# Replacements in a minibinder against an Aphanomyces protein-tyrosine-phosphatase

Target phosphatase: MPKHRKSKFVRREDSSFWHVITMPIAAQRSLRLDDTMSSFAVQHDVTKILDGLYVGGRGVVDDLMAIQSLGITHVVNCTEDIPNFFDDTLEYLRVPVPDDPESPIDEYFPVVVHFIQNARDKGQTCLVHCSHGMSRSATFILVYLIERHGMSVLEALQYTRTLRPVISPNVGFMSKLLDLERHTHQLCSVDLQKYRKDRFAAIEELVMLSPANERVVDA

Starting binder, 65 residues: MTKEEERIKMAKEILPGFDNEKIELVLAVMMIELRKYKKENGELSEEEQIEFMQEFLEEVKEKNQ

This is the structural model for those sequences.
């Protein structure tokens, strides 16, 4: 017999992030112990942004086999609380910032960009991670793209969200990204007030914009 | 209250065991799903969007149990 439909809104099954938000913590640890499920779960918390550059959350950081299979040799750890699990094998840069709009994340922009660029110049690969790969680590990925690939904030957001849809820096980090954009490119491509009012709705609208709709702001 | 603060409050009421970072991840996924739904099914009224969000959060709660 067909089951009674319990939802007004019929949706298709979603990405790996649906799985992450719906699985109990205990079940996630059990999946890590299962070799088949461990490999499957890990592949959904790391995203390739460029040759030699990945962004992610904590799902891969304690799995050396997965890290090595991706060729990662350098890690930027954007947390205070997640260990550098393989400090004897991988090269780490610790950036101990909370995911807090008042965090001075911009003080770390030069050292993180340098660390990433140095690895890539040697043909090596860097992972930039935080807890969920949405805000802290995403901010540094965006900084790198703005400074080294000449992107506006909007362009960097649109590019990275096609690869990792959950990227959504907090409002304080967005403000710092816009300061960087203004200083580096004399642009202002994101409406900070709209972003402040409703970050997740605003960023969904931004990914639908054409780059020709960017606004230029003189410094 | 901002719209974001209202959505955080709604999510915390339905998902009281989730920490703040996981609530933000849930909201990010929810807004992605709302955009996808609207692309496939057309625009929703404000009331319908609230209903969508409540239903999404209840589904997360049910599957997390």
């Amino acid at each position: 017999m067909p089951k009674h439909r319990k939802s007004k809104f019929v949706r298709r099954e979603d990405s790996s992030f649906w799985h992450v938000i719906t699985m109990p913590i205990a079940a996630q640890r059990s999946l890590r112990l299962d070799d088949t499920m461990s490999s499957f779960a890990v592949q959904h918390d790391v995203t390739k942004i460029l040759d030699g550059l990945y962004v992610g959350g904590r799902g891969v950081v304690d799995d050396l086999m997965a890290i090595q299979s991706l060729g990662i040799t350098h890690v930027v750890n954007c947390t205070e609380d997640i260990p550098n699990f393989f400090d004897d094998t991988l090269e780490y840069l610790r950036v101990p910032v909370p995911d807090d709009p008042e965090s001075p994340i911009d003080e770390y922009f030069p050292v993180v960009v340098h660390f990433i660029q140095n690895a890539r110049d040697k043909g090596q690969t860097c992972l930039v991670h935080c807890s969920h790969g949405m805000s802290r680590s995403a901010t540094f990925i965006l900084v790198y793209l703005i400074e080294r690939h000449g992107m506006s904030v909007l362009e960097a957001l649109q590019y990275t969200r096609t690869l990792r849809p959950v990227i959504s820096p907090n409002v304080g980090f967005m403000s710092k990204l816009l300061d960087l954009e203004r200083h580096t490119h004399q642009l202002c491509s994101v409406d900070l007030q709209k972003y402040r009012k409703d970050r997740f709705a605003a960023i969904e609208e931004l990914v639908m914009l054409s780059p020709a709709n960017e606004r230029v702001v003189d410094a | 209250m901002t719209k974001e603060e209202e959505r955080i409050k709604m999510a915390k009421e339905i998902l009281p065991g989730f920490d703040n970072e996981k609530i933000e991840l849930v909201l990010a996924v929810m807004m992605i799903e709302l955009r996808k739904y609207k692309k496939e099914n057309g625009e929703l009224s404000e009331e319908e969007q609230i209903e969508f969000m409540q239903e999404f959060l209840e589904e997360v709660k049910e599957k997390n149990q």

The binder's second helix lay across target I21, H132, M134, V166 and F200. Its first helix met target K197 to R199, and its third met target S7 to R11 and W18. All structures and binding outcomes here were computed, not measured. Each variant was made from the running best, initially the starting design, and replacement positions refer to the binder.

## E to D at position 4, E to A at position 59

In the presence of D at position 4 and A at position 59, predicted binding appeared greatly diminished. Binder E4 had hydrogen-bonded to the backbone of target K197 and R199, and the two glutamates had formed salt bridges with target R199 and R11, respectively. No reliable complex emerged, and neither replacement could be singled out.

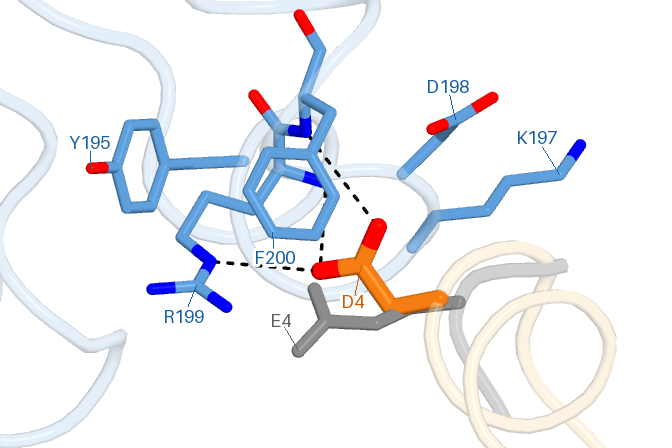
E to D at position 4 near target K197, D198 and R199, with the old side chain gray, the new one orange and target residues blue. In every panel, a dashed line is a polar contact in that particular model; only those that persist from model to model count as bonds in the text.

## E to Y at position 33, E to W at position 59

Applied to the running best, Y at position 33 and W at position 59 disfavored modelled binding. Both glutamates had paired with target R11, whereas both rings rested against target F9. The binder shifted, and its E21 lost a hydrogen bond to target S131. Aromatic packing may have been a poor substitute for charge pairing.

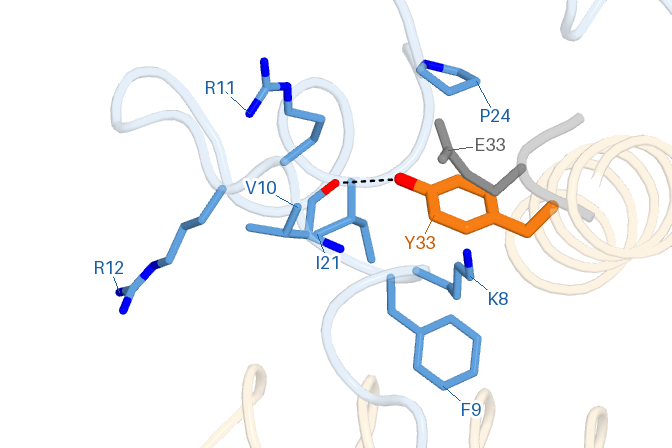
E to Y at position 33, with target F9, R11 and R12.

## K to Q at position 22

When K to Q at position 22 was applied, contact with the target was expected to weaken sharply. The lysine had lain against target I21, and the variant could not be placed with confidence. That modest contact did not explain so large a loss.

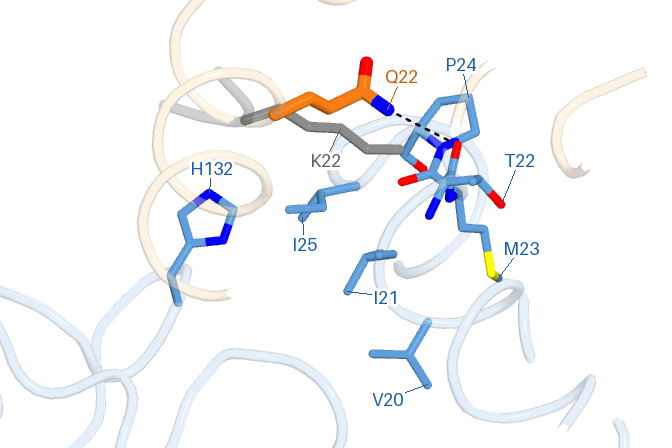
K to Q at position 22, beside target I21, T22 and M23.

## F to H at position 52

Carrying H in place of F at position 52, the binder was predicted to attach about as firmly, and the running best stood. The phenylalanine had touched target F9 and R11, while histidine found no lasting partner. New contacts from binder F56 and E59 to target R12 may have compensated.

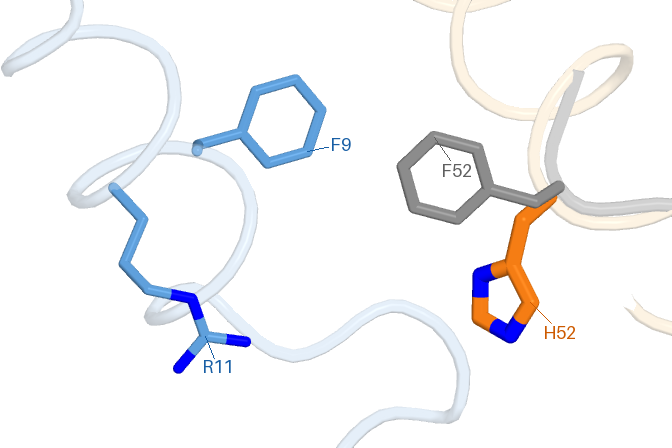
F to H at position 52, with target F9 and R11.

## F to Y at position 52, V to Y at position 60

The computed affinity of the variant with Y at positions 52 and 60 came out behind the running best. Binder Y52 kept target F9 but lost R11. Binder Y60 retained the valine's contacts with target W18 and I21, adding T22 and a hydrogen bond to the I21 backbone. Losses elsewhere, including the salt bridge from binder E33 to target R11, perhaps outweighed these gains.

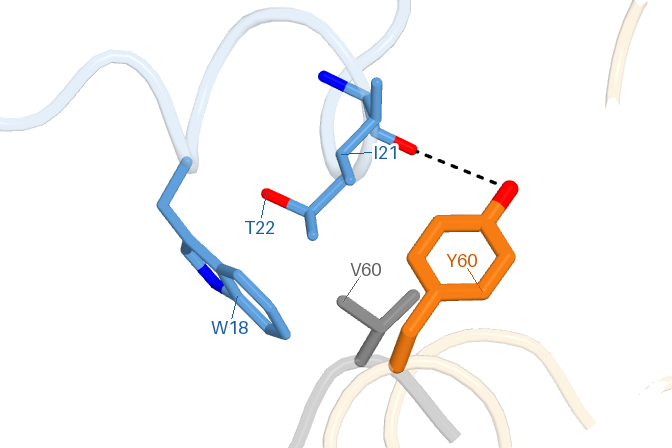
V to Y at position 60, with target W18, I21 and T22.

## R to E at position 35

With R to E at position 35 introduced, predicted affinity rose, and the variant became the running best. The arginine had paired with target E204 and touched M208, while the glutamate only lay against E204. The contacts did not explain why giving up a salt bridge helped.

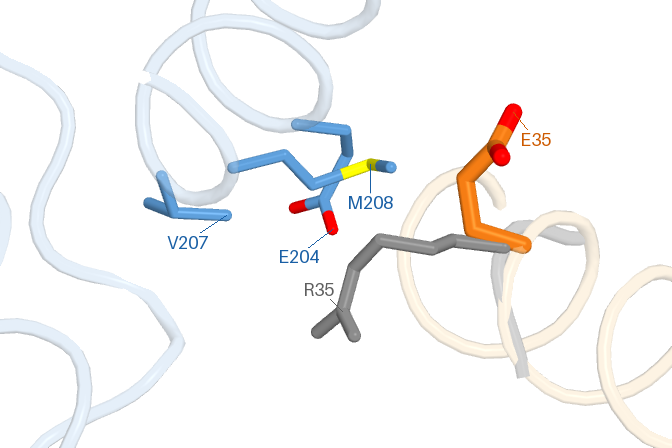
R to E at position 35, near target E204, V207 and M208.

## L to Y at position 25, I to V at position 32

In the presence of Y at position 25 and V at position 32, modelled binding appeared enhanced, and both were carried forward. Tyrosine kept the leucine's contacts with target I21, H132 and M134 but left V166, which the new valine reached alongside target P165. Binder K22 also gained a hydrogen bond to the target I21 backbone. The pair may have fitted this largely nonpolar surface better, though neither was tested alone.

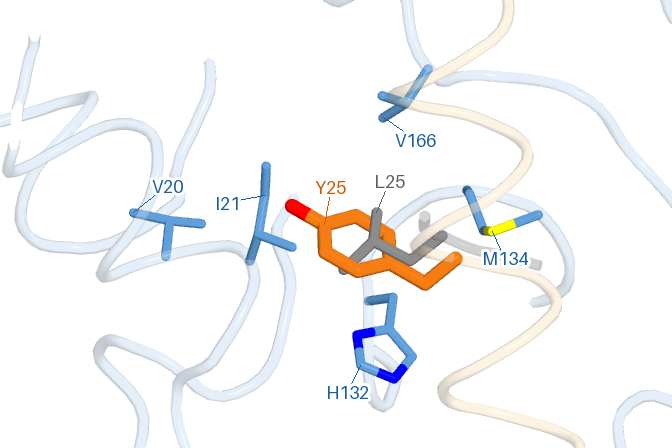
L to Y at position 25, among target I21, H132, M134 and V166.

## K to S at position 22

Applied to the running best, K to S at position 22 was roughly neutral for predicted binding and was not kept. The lysine had hydrogen-bonded to the backbone of target I21 and M23, whereas serine only grazed target P24 and H132. Those bonds therefore seemed dispensable in this design.

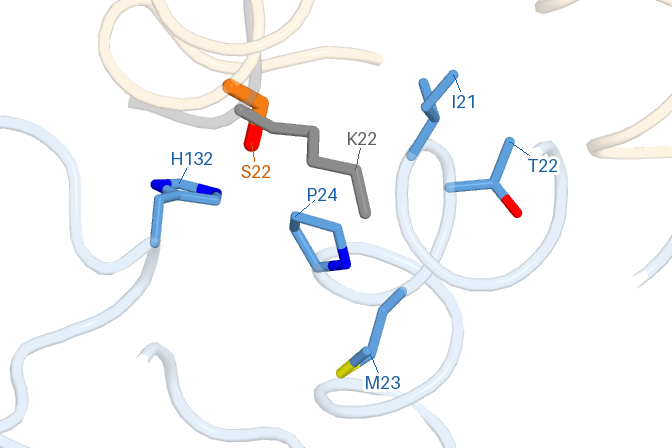
K to S at position 22, with target I21, M23, P24 and H132.

## E to H at position 21, E to Q at position 33

When H at position 21 and Q at position 33 were applied, contact with the target was expected to weaken greatly. Binder E21 had formed a hydrogen bond with target S131 and a salt bridge with R136, a site that histidine scarcely reached. Binder Q33 kept target F17 but lacked the glutamate's pairing with target R12. Removing acids opposite arginines was a plausible cause.

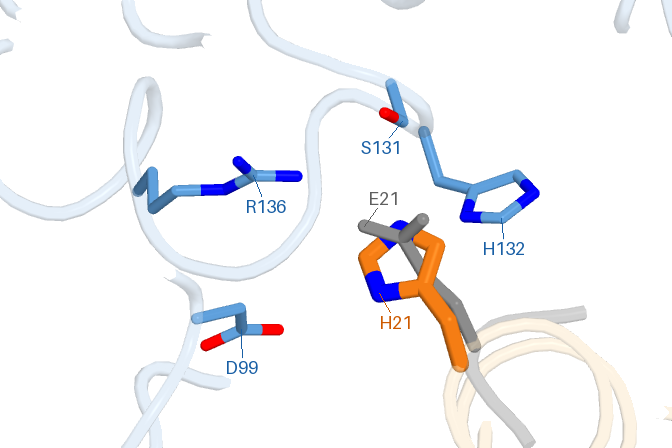
E to H at position 21, with target D99, S131, H132 and R136.

## E to R at position 35

Carrying R again at position 35, the binder was predicted to attach with about equal firmness, so E35 stayed. Arginine restored the salt bridge to target E204 but sat near the like charge of target R161. The glutamate's earlier advantage apparently depended on the surrounding design.

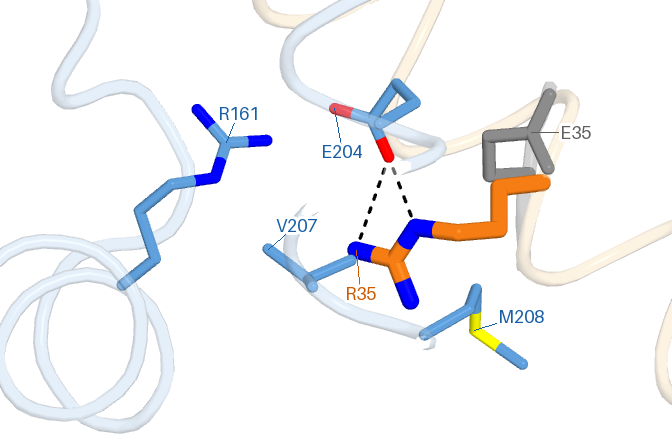
E to R at position 35, near target R161, E204 and M208.

## E to H at position 35, Y to I at position 37

The computed affinity of the variant with H at position 35 and I at position 37 came out behind the running best. Histidine replaced a like-charge approach to target E204 with a hydrogen bond, and isoleucine kept target F9 while adding R11. These contacts did not explain the decline, although binder E33 lost its salt bridge to target R12.

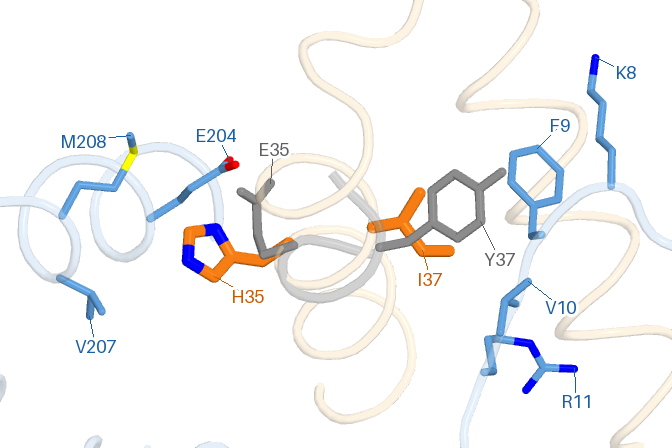
E to H at position 35 and Y to I at position 37, with target F9, R11 and E204.

## E to S at position 21, N to L at position 64

With S at position 21 and L at position 64 introduced, predicted affinity fell. Serine hydrogen-bonded to target H132 but lacked the glutamate's bonds to target S131 and R136. Leucine touched target T22 as asparagine had, making position 21 the likelier cause.

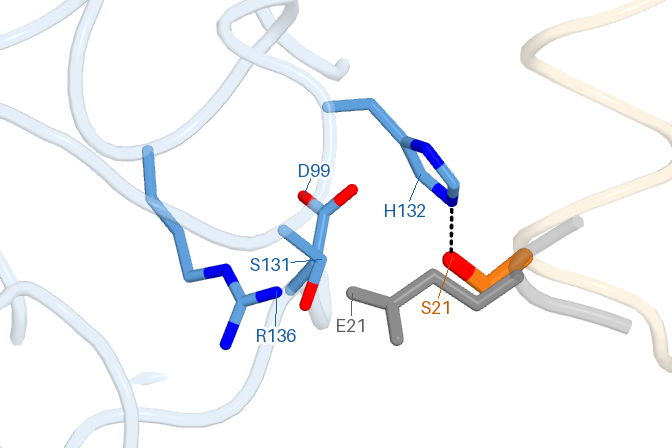
E to S at position 21, beside target S131, H132 and R136.

## Y to T at position 25

In the presence of T at position 25, modelled binding appeared severely diminished, and no dependable placement was found. The short, branched threonine probably could not span target I21, H132 and M134 as tyrosine had.

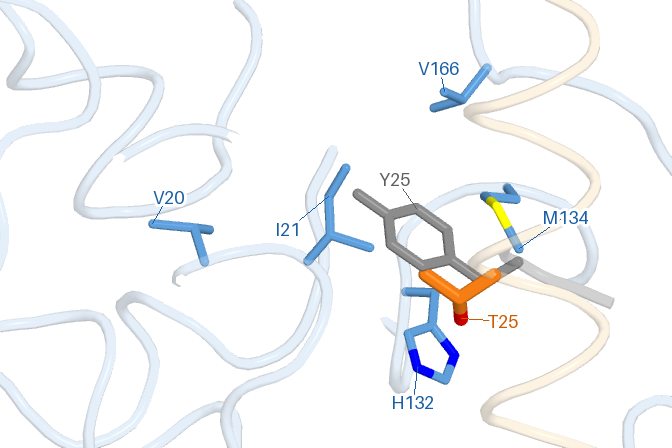
Y to T at position 25, with target I21, H132 and M134.

## V to I at position 29, V to M at position 60

Applied to the running best, I at position 29 and M at position 60 disfavored predicted binding. Isoleucine kept target I21 but lost F17, while methionine added target T22 to W18 and I21. As with tyrosine, extra bulk at position 60 may have been unhelpful, though each came with a second replacement.

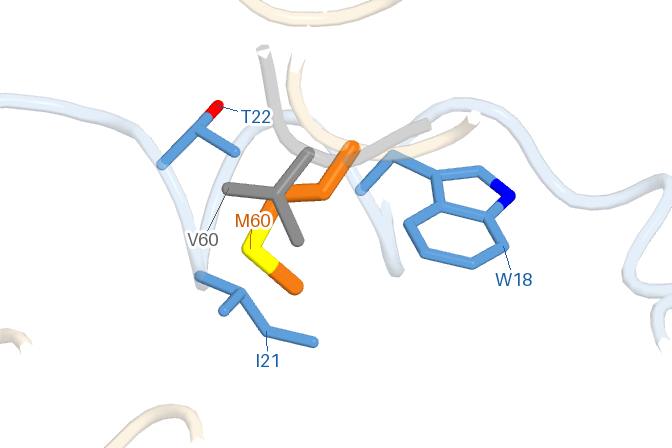
V to M at position 60, near target W18, I21 and T22.

## Y to D at position 25

When Y to D at position 25 was applied, contact with the target was expected to weaken drastically. No reliable complex was obtained. Aspartate removed the ring that had met target I21, H132 and M134, and its charge would probably be costly to bury there.

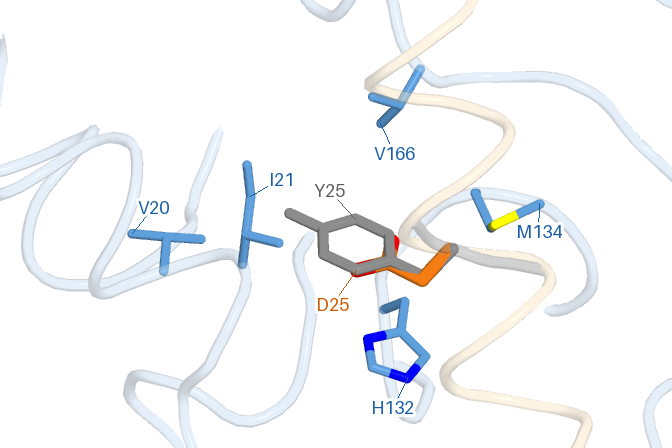
Y to D at position 25, laid onto the earlier design's pose, with target I21, H132 and M134.

## M to W at position 31, E to R at position 58

Carrying W at position 31 and R at position 58, the binder was predicted to attach about as firmly, and neither was kept. Tryptophan retained the methionine's contact with target F200 and added A201, suggesting room for bulk. Position 58 had no consistent target partner before or after.

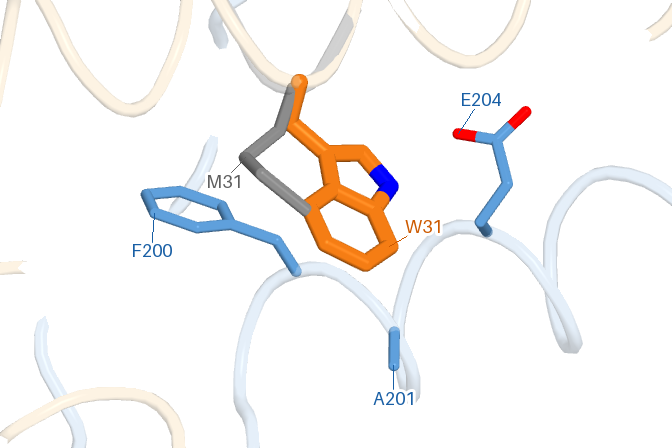
M to W at position 31, with target F200, A201 and E204.

## E to D at position 24, A to G at position 28

The computed affinity of the variant with D at position 24 and G at position 28 came out ahead, making it the running best. Aspartate preserved the salt bridge to target R199 despite lying near the like charge of target D99. Glycine only brushed target M134 and F200, where alanine had rested. The smaller pair may have let the helix settle differently, since binder Y25 now reached target V166.

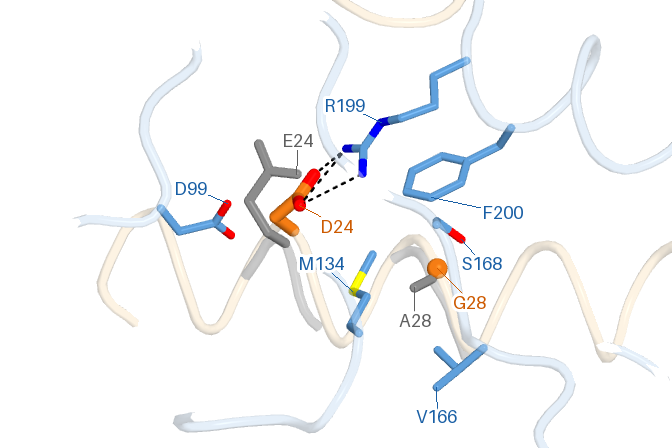
E to D at position 24 and A to G at position 28, with target D99, M134, V166, R199 and F200.

## K to W at position 39, L to W at position 44

With W introduced at positions 39 and 44, predicted affinity fell steeply. Binder K39 had lacked a steady partner, and W39 merely grazed target M208. Position 44 moved from target F9 to K8, while binder E48 and E51 lost F9 and E51 lost its salt bridge to K8. The added bulk may have disturbed the fit around this target loop.

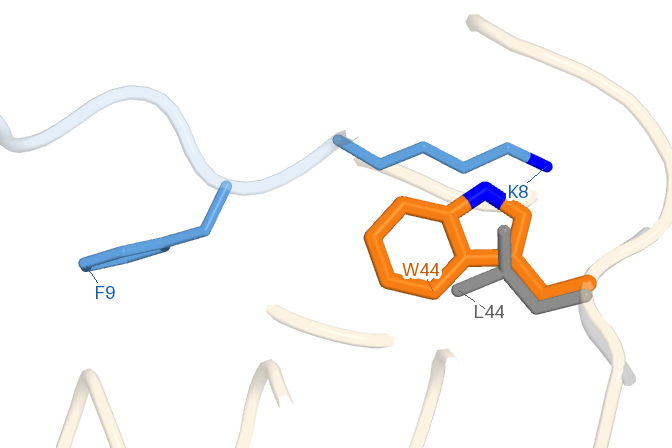
L to W at position 44, beside target K8 and F9.

## The final design and what the target favored

The best design overall combined E to D at position 24, L to Y at position 25, A to G at position 28, I to V at position 32 and R to E at position 35. Its predicted binding was far better than at the start, and its interface was modelled with confidence.

Final binder: MTKEEERIKMAKEILPGFDNEKIDYVLGVMMVELEKYKKENGELSEEEQIEFMQEFLEEVKEKNQ

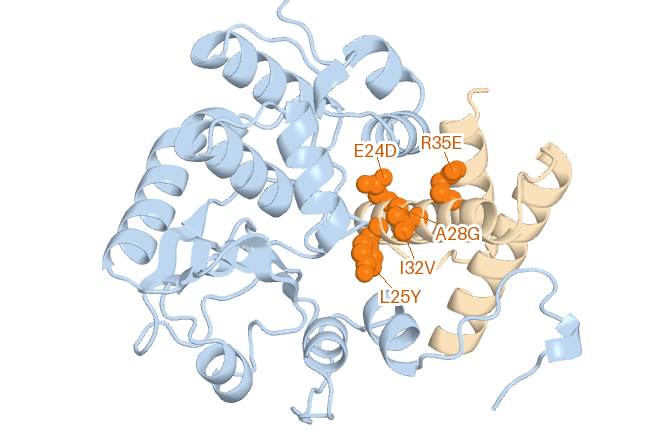
The final complex, with the target pale blue, the binder pale orange and side chains that differ from the start as orange spheres.

The predictions favored a large, uncharged side chain at binder position 25 against target I21, H132, M134 and V166, best as tyrosine accompanied by V32, D24 and G28. They also favored acids at binder positions 21, 24 and 33, facing target R136, R199 and R12, although that evidence came from paired replacements. Nonpolar binder V29, F56 and V60 covered the target patch of F17, W18 and I21, while binder Y37, L44, E51 and E55 held the loop around target F9. Binder positions 31 and 52 each tolerated a replacement, and the preference at position 35 varied with context.

The predictions argued against threonine or aspartate at position 25 and glutamine at position 22, although serine was tolerated there in a later design. With less certainty about the individual residues, they also disfavored removing the acids at positions 21 and 33, changing E4 and E59 together, enlarging V60, and placing tryptophans at positions 39 and 44.